How does a binder grip a surface where oily leucines and aromatic rings lie among charged side chains and backbone groups that need hydrogen-bond partners? That is the problem this antibody Fv faces on a bacterial DUF5678 domain-containing protein.

Target: MKLPTTNEEMEAIYNRYVKPLEGQYWGKFVAVCLDGRVLLGDDELQLFQEALHQFGSGNFVMMRVGLKAVGKIR

Starting design: VH: QVQLVQSGAEVKKPGSSVKVSCKASGGSFSDYAISWVRQAPGQGLEWMGRIIPILGNTNYAQKFQGRVTITADKSTSTAYMELSSLRSEDTAVYYCARSLGSDNYILLDLAMGVWGQGTAVTVSS VL: DIQMTQSPSSLSASVGDRVTITCRASQSIGSRLSWYQQKPGKAPKLLIYAASSLQSGVPSRFSGSGSGTDFTLTITSLQPEDFATYYCQQYYGFPWTFGQGTKVEIK

Co-folded model of the target and the binder:
């Protein structure tokens, strides 16, 4: 997949990779790689640094389980 | 202590499909990567793909793209690998494997710590 | 794809010998490298993960080292039960790939 540029694309990524985690990992930070790999963590900065290391700059999006704005186009 | 138990050996005709099961017991399943790895007689190990059951997401080796489907049933802690359009060169032992776990940053895609016993699939006319 | 090349393809050694197997990645994989042991008719068994971390239950005579592209598995005192084929495998990027294997035979 490619980096999202619309709210619809971001919501699609959330629904596919993050929404399934809501029951078990609510509140965790998540990095979703463009190749479908996923990392989770409790500390946003530490997770971002690890995602840079593993996935490389420009190859992932950062989200939080349960905190995606619903019903908004951005 | 998790164990992976696979379905029994199969003999198939060319052009048919096979579906191998991999049931996890005694440990966690849904938030670990489940990989499928095959080994033809006298040959090395070949990774086919993996699924993360809680996400339902898959990655396949390009060689198998279009012929392999990996699925999981969280309620039964069972992963499945289906390989279609079988050929004689698909004769192999097929293994499932569950990744190691991590509590820190990494949910999923780690080294394969637990392996099933293997399922022999023979493709012959 | 990241190619993993093992050396040697096979070796013969005596009980008590120090055995070294190397694995080279076609690009840097950091430390995301595992080693597996496989005996005839059996599933592979994880020995080393993260290049140098020993899996629980694996004898301490096994060790791993390296990072980036060059990795080594060492058996410091070969035992009769170490007769097997050894595989390295990268889990840095998809598709995951194995080395071709190194067969260790006991003289």
């Amino acid at each position: 997949m490619k980096l999202p540029t619309t709210n619809e694309e971001m919501e699609a990524i959330y629904n596919r990779y993050v929404k399934p985690l809501e029951g078990q990992y609510w509140g965790k930070f998540v990095a979703v790689c463009l190749d479908g790999r996923v990392l989770l963590g409790d500390d946003e900065l530490q997770l971002f640094q690890e995602a840079l290391h593993q996935f490389g700059s420009g190859n992932f999006v950062m989200m939080r389980v349960g905190l995606k704005a619903v019903g908004k186009i951005r | 202590q998790v164990q992976l138990v696979q379905s029994g050996a199969e003999v198939k005709k060319p052009g048919s499909s096979v579906k191998v099961s991999c049931k996890a017991s005694g440990g966690s399943f849904s938030d670990y990567a489940i990989s499928w790895v095959r080994q033809a007689p006298g040959q090395g190990l070949e990774w086919m793909g993996r699924i993360i059951p809680i996400l339902g997401n898959t990655n396949y080796a390009q060689k198998f793209q279009g012929r392999v489907t990996i699925t999981a049933d969280k309620s039964t802690s069972t992963a499945y690998m289906e390989l279609s359009s079988l050929r004689s060169e698909d004769t192999a032992v097929y293994y499932c494997a569950r990744s190691l776990g991590s509590d820190n940053y990494i949910l999923l895609d780690l080294a394969m710590g637990v392996w099933g016993q293997g399922t022999a699939v023979t493709v012959s006319s | 794809d990241i190619q993993m090349t093992q050396s040697p393809s096979s070796l013969s050694a005596s009980v008590g010998d120090r055995v070294t197997i190397t694995c080279r990645a076609s690009q840097s994989i950091g430390s995301r490298l595992s080693w597996y042991q496989q005996k005839p008719g059996k599933a592979p068994k994880l020995l080393i993960y993260a290049a140098s971390s020993l899996q629980s239950g694996v004898p301490s005579r096994f060790s791993g080292s390296g990072s980036g592209t060059d990795f080594t598995l060492t058996i410091t005192s070969l035992q009769p039960e170490d007769f097997a084929t050894y595989y390295c495998q990268q889990y840095y990027g998809f598709p995951w790939t194995f080395g071709q294997g190194t067969k260790v035979e006991i003289k």

All structures and outcomes here are computed, so every verdict on binding is a prediction, not a measurement. Numbering runs sequentially along each chain. Binder residues are marked VH or VL, and unmarked residues belong to the target.

## VH 57

VH N57 lies against Y17 and hydrogen-bonds to the G36 backbone. What does VH N57V do?

The modelled interface deteriorates, and the variant cannot be placed reliably. Valine's side chain cannot make that bond, a loss that may go uncompensated in this setting.

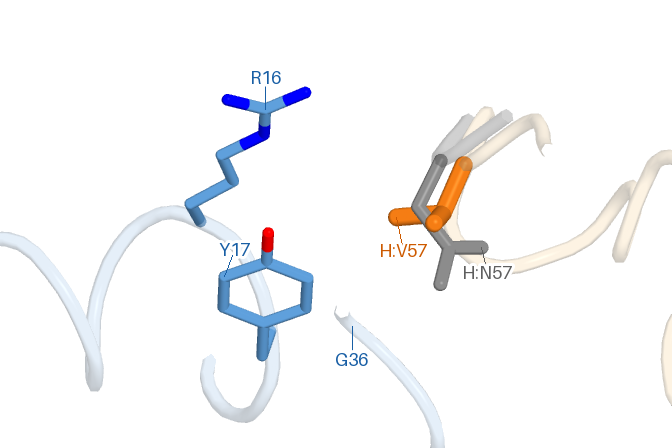
VH N57V near target R16, Y17 and G36, with the old side chain gray, the new one orange and target residues blue. These views use one predicted model apiece and draw its polar contacts as dashes; only those that persist from model to model count as bonds in the text.

## VH 55

VH L55, in CDR-H2, nestles among Y17, P20, L21 and V38. How does VH L55F fare?

Again the modelled interface deteriorates, leaving the pose uncertain. This hydrophobic patch may suit leucine's particular shape.

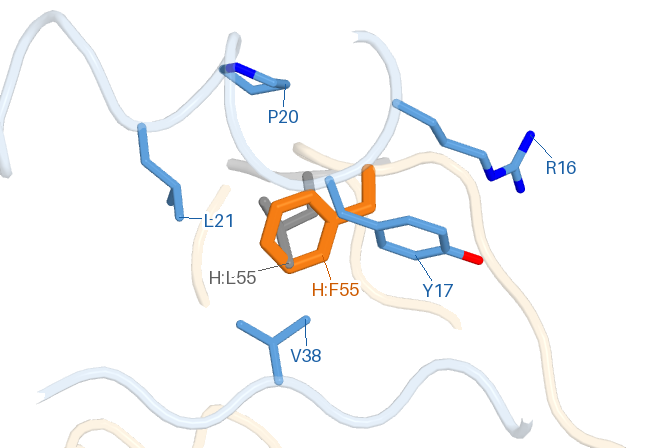
VH L55F with target R16, Y17, P20, L21 and V38.

## VH 59 and 106

VH N59 hydrogen-bonds to the D35 backbone, while VH I106 grazes L39 and L40. What follows from VH N59D with VH I106T?

The modelled interface deteriorates sharply, and no dependable pose emerges. Aspartate near D35 could be repelled, and threonine offers the leucines less nonpolar surface, but either could be responsible.

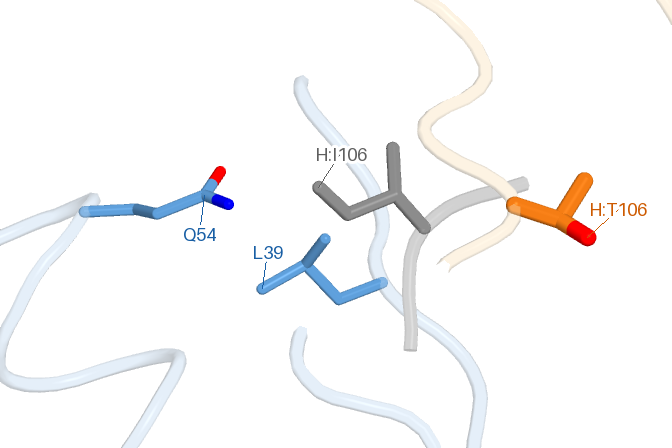
VH I106T near target L39 and Q54, overlaid on the earlier design's pose.

## VH 105

VH Y105, in CDR-H3, rests against Q46, L47 and E50. What happens when VH Y105F removes its hydroxyl?

The modelled interface improves, making this the best design so far. The ring keeps its neighbours and adds L39, while VL R32 gains a hydrogen bond to H53. A wholly nonpolar ring probably settles more easily beside the leucines.

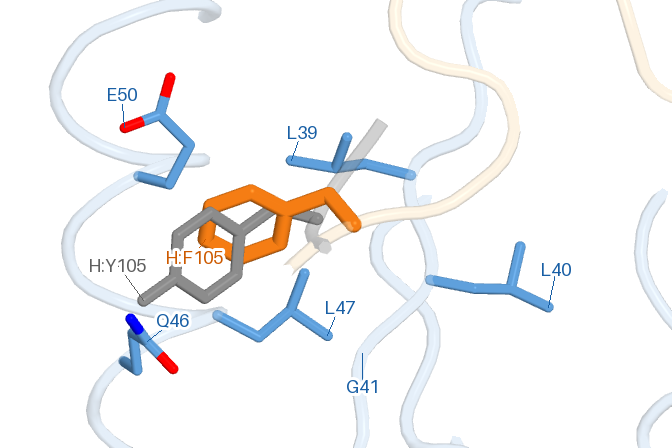
VH Y105F with target L39, L40, G41, Q46, L47 and E50.

## VH 54

VH I54 leans on L21. What comes of the larger VH I54F?

A steep deterioration of the modelled interface follows, with no trustworthy pose. There may be too little room for a ring.

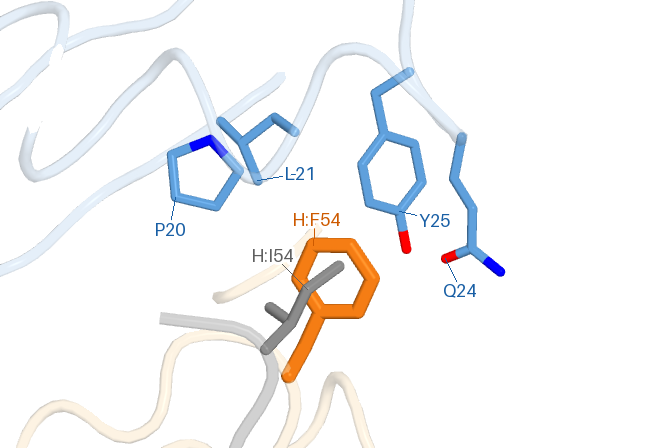
VH I54F with target P20, L21, Q24 and Y25.

## VH 56 and 57, VL 92

VH G56 has no lasting contact, VH N57 bonds to the G36 backbone, and VL Y92 now only brushes R37. How do VH G56D, VH N57V and VL Y92R fare together?

They improve the modelled interface and are carried forward. The backbones of VH D56 and VL R92 hydrogen-bond to R16 and R37 respectively, and VH V57 lies against Y17 and G36. VH D109 also meets R37, and VL F94 meets D35. Since valine lost on its own, its value seems to depend on its surroundings.

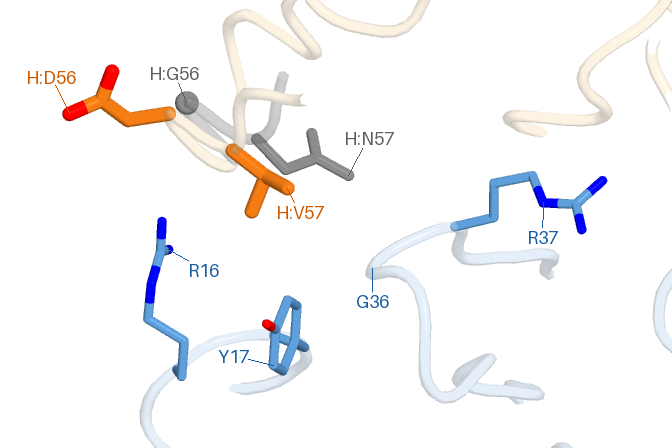
VH N57V and VH G56D with target R16, Y17, G36 and R37.

## VL 32

VL R32, in CDR-L1, hydrogen-bonds to H53 and Q54 and rests against the latter. What does the shorter VL R32T do?

The modelled interface improves, so threonine stays. It touches Q54 but makes neither bond, and the contacts do not explain the gain.

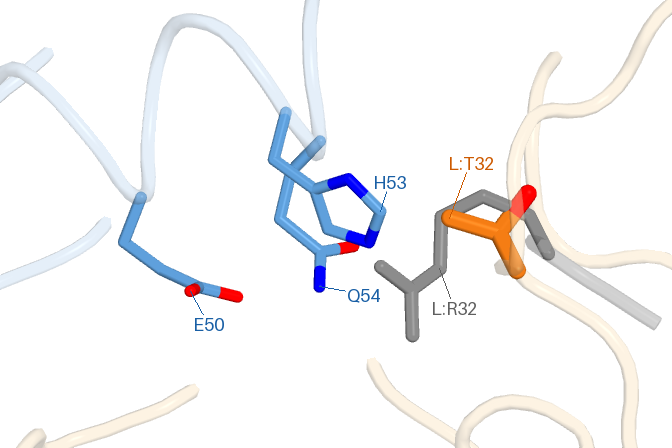
VL R32T with target E50, H53 and Q54.

## VH 33 and 104

VH A33 makes no consistent contact, and VH N104 skims G41. What about VH A33S with VH N104K?

Both join the best design so far, as the modelled interface improves. Serine remains uninvolved, while lysine lightly touches L40, G41 and Q46. VH V57 gains contact with G36, and VH D31 loses its packing against Y25. Lysine's reach may help, though neither mutation is isolated.

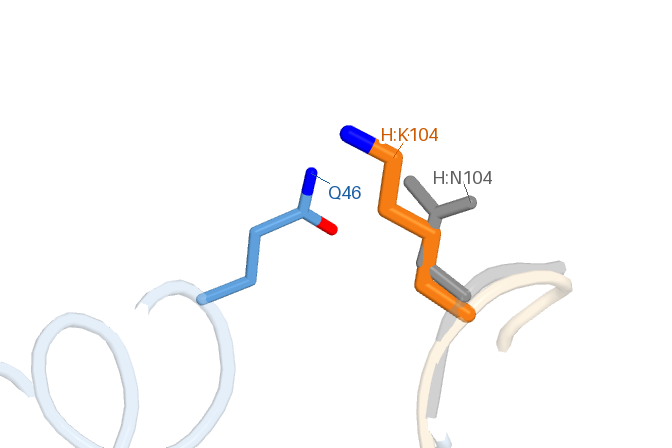
VH N104K beside target Q46.

## VH 106, VL 91

VH I106 now lies against Y25 and L40 and shares a backbone hydrogen bond with L40. The VL Y91 backbone bonds to R37. What results from VH I106P with VL Y91F?

The modelled interface improves, and both are kept. Those contacts survive, VH D31 gains a hydrogen bond to Q24, VH K104 gains one to Q46, and VH L107 reaches L21. Proline may stiffen the loop usefully, though the credit could equally lie with phenylalanine.

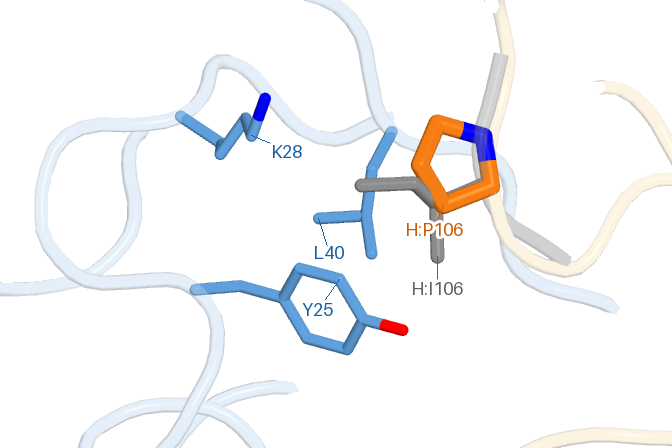
VH I106P with target Y25, K28 and L40.

## VL 91 and 92

The backbones of VL F91 and VL R92 bond to R37, and VL R92 also bonds to the H53 backbone. How does VL F91Y with VL R92L compare?

The modelled interface deteriorates greatly. Tyrosine only grazes R37, and leucine keeps its R37 bond but loses H53. Arginine's long, hydrogen-donating side chain may be missed, although both positions changed.

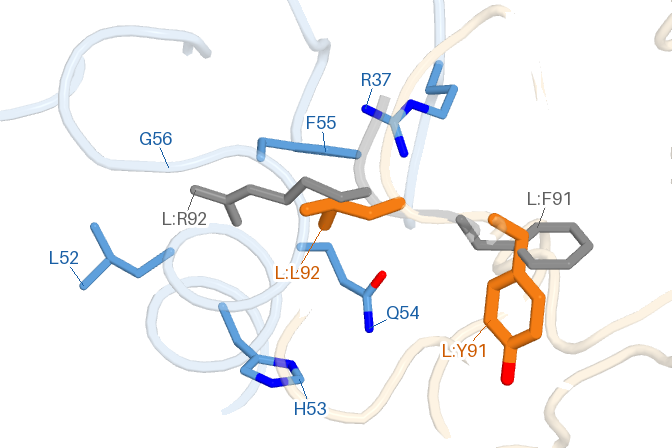
VL R92L and VL F91Y with target R37, L52, H53, Q54, F55 and G56.

## VH 50 and 108

VH R50 brushes G36 and R37, while VH L108 sits against L39 and Q54. What do VH R50Y and VH L108I change?

The modelled interface holds about level, and neither is adopted. Tyrosine grazes R37, and isoleucine adds E50. VH F105 gains contact with L39 and VL T32 with Q54, but VH N59 loses its D35 bond, so the effects may cancel.

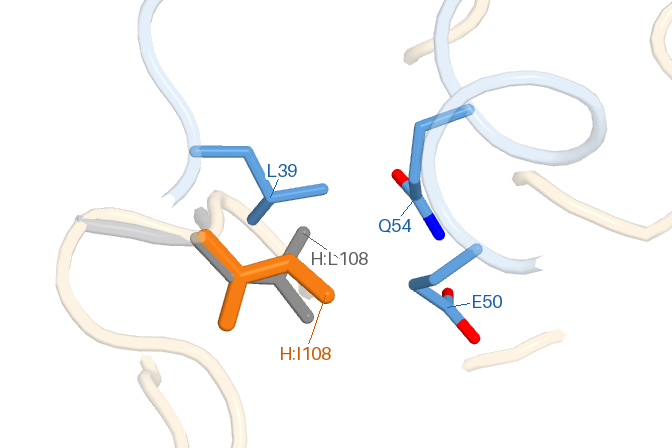
VH L108I with target L39, E50 and Q54.

## VH 107, VL 91

VH L107 contacts L21, V38 and L40, and the VL F91 backbone bonds to R37. What happens with VH L107Y and VL F91Y?

The modelled interface deteriorates severely, and the pose becomes unreliable. Earlier designs accommodated VL Y91, so suspicion leans toward the bulky, polar-tipped ring among aliphatic side chains at VH 107.

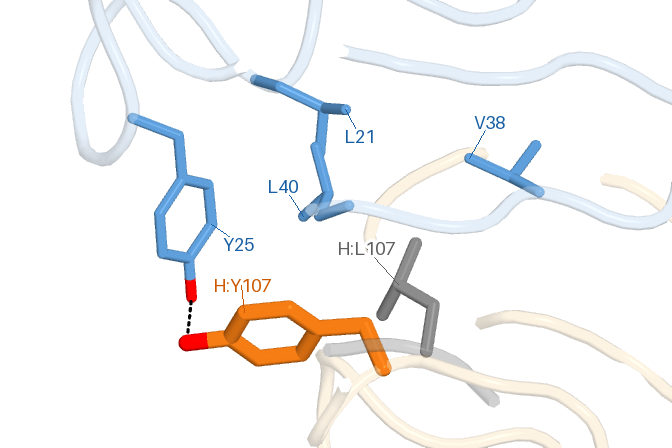
VH L107Y with target L21, Y25, V38 and L40.

## VH 50 and 55

VH R50 skims G36 and R37. VH L55 fills its hydrophobic patch and bonds to R16 through its backbone. How do the acidic VH R50D and VH L55E fare?

No reliable placement is found, and the modelled interface deteriorates heavily. Burying glutamate in that patch is a plausible cause, though the charge reversal at VH 50 may contribute.

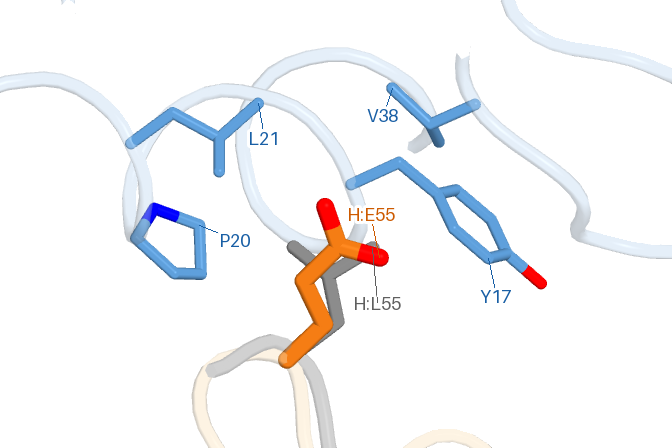
VH L55E with target Y17, P20, L21 and V38, overlaid on the earlier design's pose.

## VH 105 and 107

VH F105 meets Q46, L47 and E50, while VH L107 meets L21, V38 and L40. What does VH F105I with VH L107P bring?

It brings a large deterioration in the modelled interface and an unresolved pose. Both replacements are nonpolar but smaller, so they may leave gaps, and adjacent prolines could distort the loop.

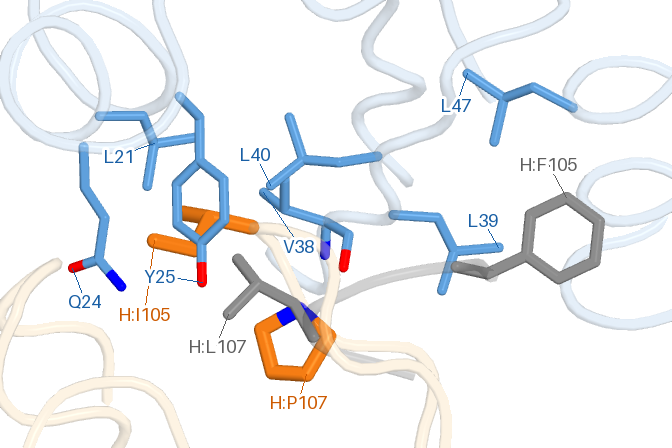
VH F105I and VH L107P with target L21, Q24, Y25, V38, L39, L40 and L47, overlaid on the earlier design's pose.

## VH 50, 55 and 57

VH R50 grazes G36 and R37, VH L55 occupies its patch, and VH V57 touches Y17 and G36. What follows from VH R50Q, VH L55M and VH V57I?

The modelled interface deteriorates markedly. Glutamine finds no stable partner, methionine loses P20 and the R16 bond, and isoleucine trades G36 for R16. VH N59 also releases D35. Together, these modest changes seem to unseat CDR-H2.

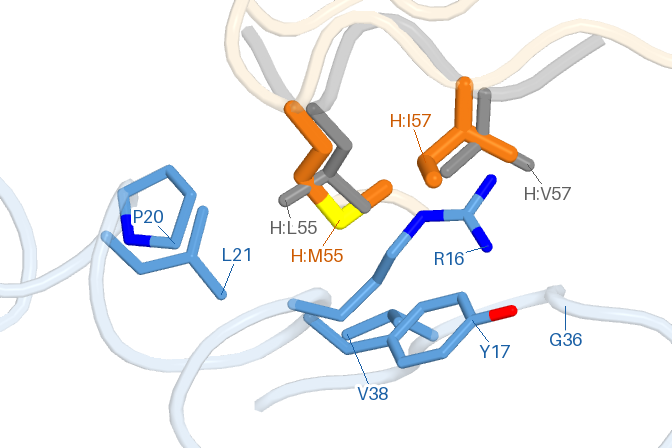
VH L55M and VH V57I with target R16, Y17, P20, L21, G36 and V38.

## VH 57 and 106

VH V57 touches Y17 and G36, and VH P106 holds Y25 and L40. What if VH V57N and VH P106I restore the starting residues?

The modelled interface deteriorates. Asparagine regains its G36 bond, and isoleucine keeps proline's contacts. Despite added packing by VH D31, VH F105 and VH L108, VH K104 loses its Q46 bond and VH L107 loses L21 and L40. This fits the idea that proline positions its neighbours, without proving it.

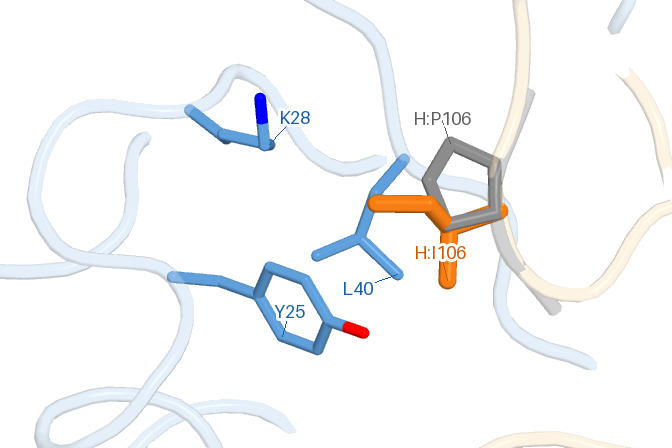
VH P106I with target Y25, K28 and L40.

## VH 56 and 104, VL 92

The VH D56 backbone bonds to R16, VH K104 bonds to Q46, and VL R92 bonds to R37 and H53. How do the neutral VH D56Q, VH K104Q and VL R92N compare?

The modelled interface deteriorates drastically, with no credible pose. Lost charge or reach may matter, but the individual effects cannot be separated.

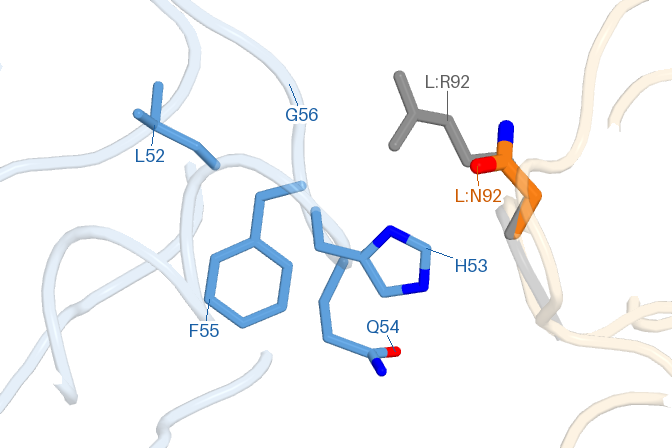
VL R92N with target L52, H53, Q54, F55 and G56, overlaid on the earlier design's pose.

## What this target wants

The best design overall combines VH A33S, G56D, N57V, N104K, Y105F and I106P with VL R32T, Y91F and Y92R. Its modelled interface is confidently predicted and greatly improved over the start.

Final design: VH: QVQLVQSGAEVKKPGSSVKVSCKASGGSFSDYSISWVRQAPGQGLEWMGRIIPILDVTNYAQKFQGRVTITADKSTSTAYMELSSLRSEDTAVYYCARSLGSDKFPLLDLAMGVWGQGTAVTVSS VL: DIQMTQSPSSLSASVGDRVTITCRASQSIGSTLSWYQQKPGKAPKLLIYAASSLQSGVPSRFSGSGSGTDFTLTITSLQPEDFATYYCQQFRGFPWTFGQGTKVEIK

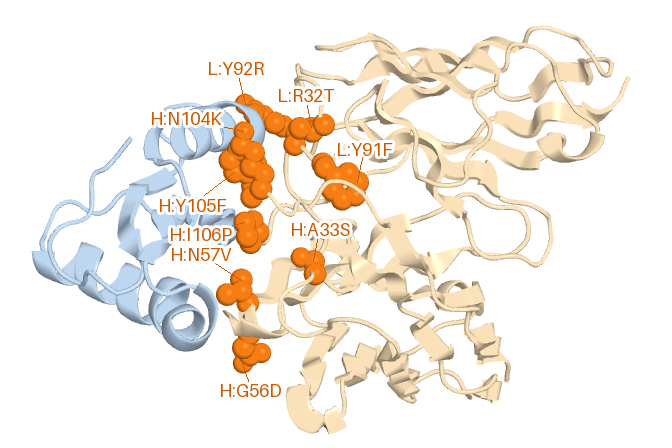
The final complex, with the target pale blue, the binder pale orange and side chains that differ from the start as orange spheres.

The predictions favor closely fitting aliphatic side chains on the patch formed by Y17, P20, L21, V38 and L40: isoleucine at VH 54 and leucine at VH 55 and 107. They also favor phenylalanine at VH 105 beside L47, and a short threonine at VL 32. VH 108 covers L39 and Q54, apparently with either leucine or isoleucine.

Around this core, they favor keeping VH D31 bonded to Q24 and Y25, VH N59 bonded to D35, and VL F94 against D35 and R37. Supported only in combination are aspartate at VH 56, valine at VH 57, lysine at VH 104, proline at VH 106, phenylalanine at VL 91 and arginine at VL 92.

The predictions argue against rings at VH 54 or 55 and, less cleanly, against charge in the hydrophobic patch, reshaping VH 107, or stripping the surrounding charges together.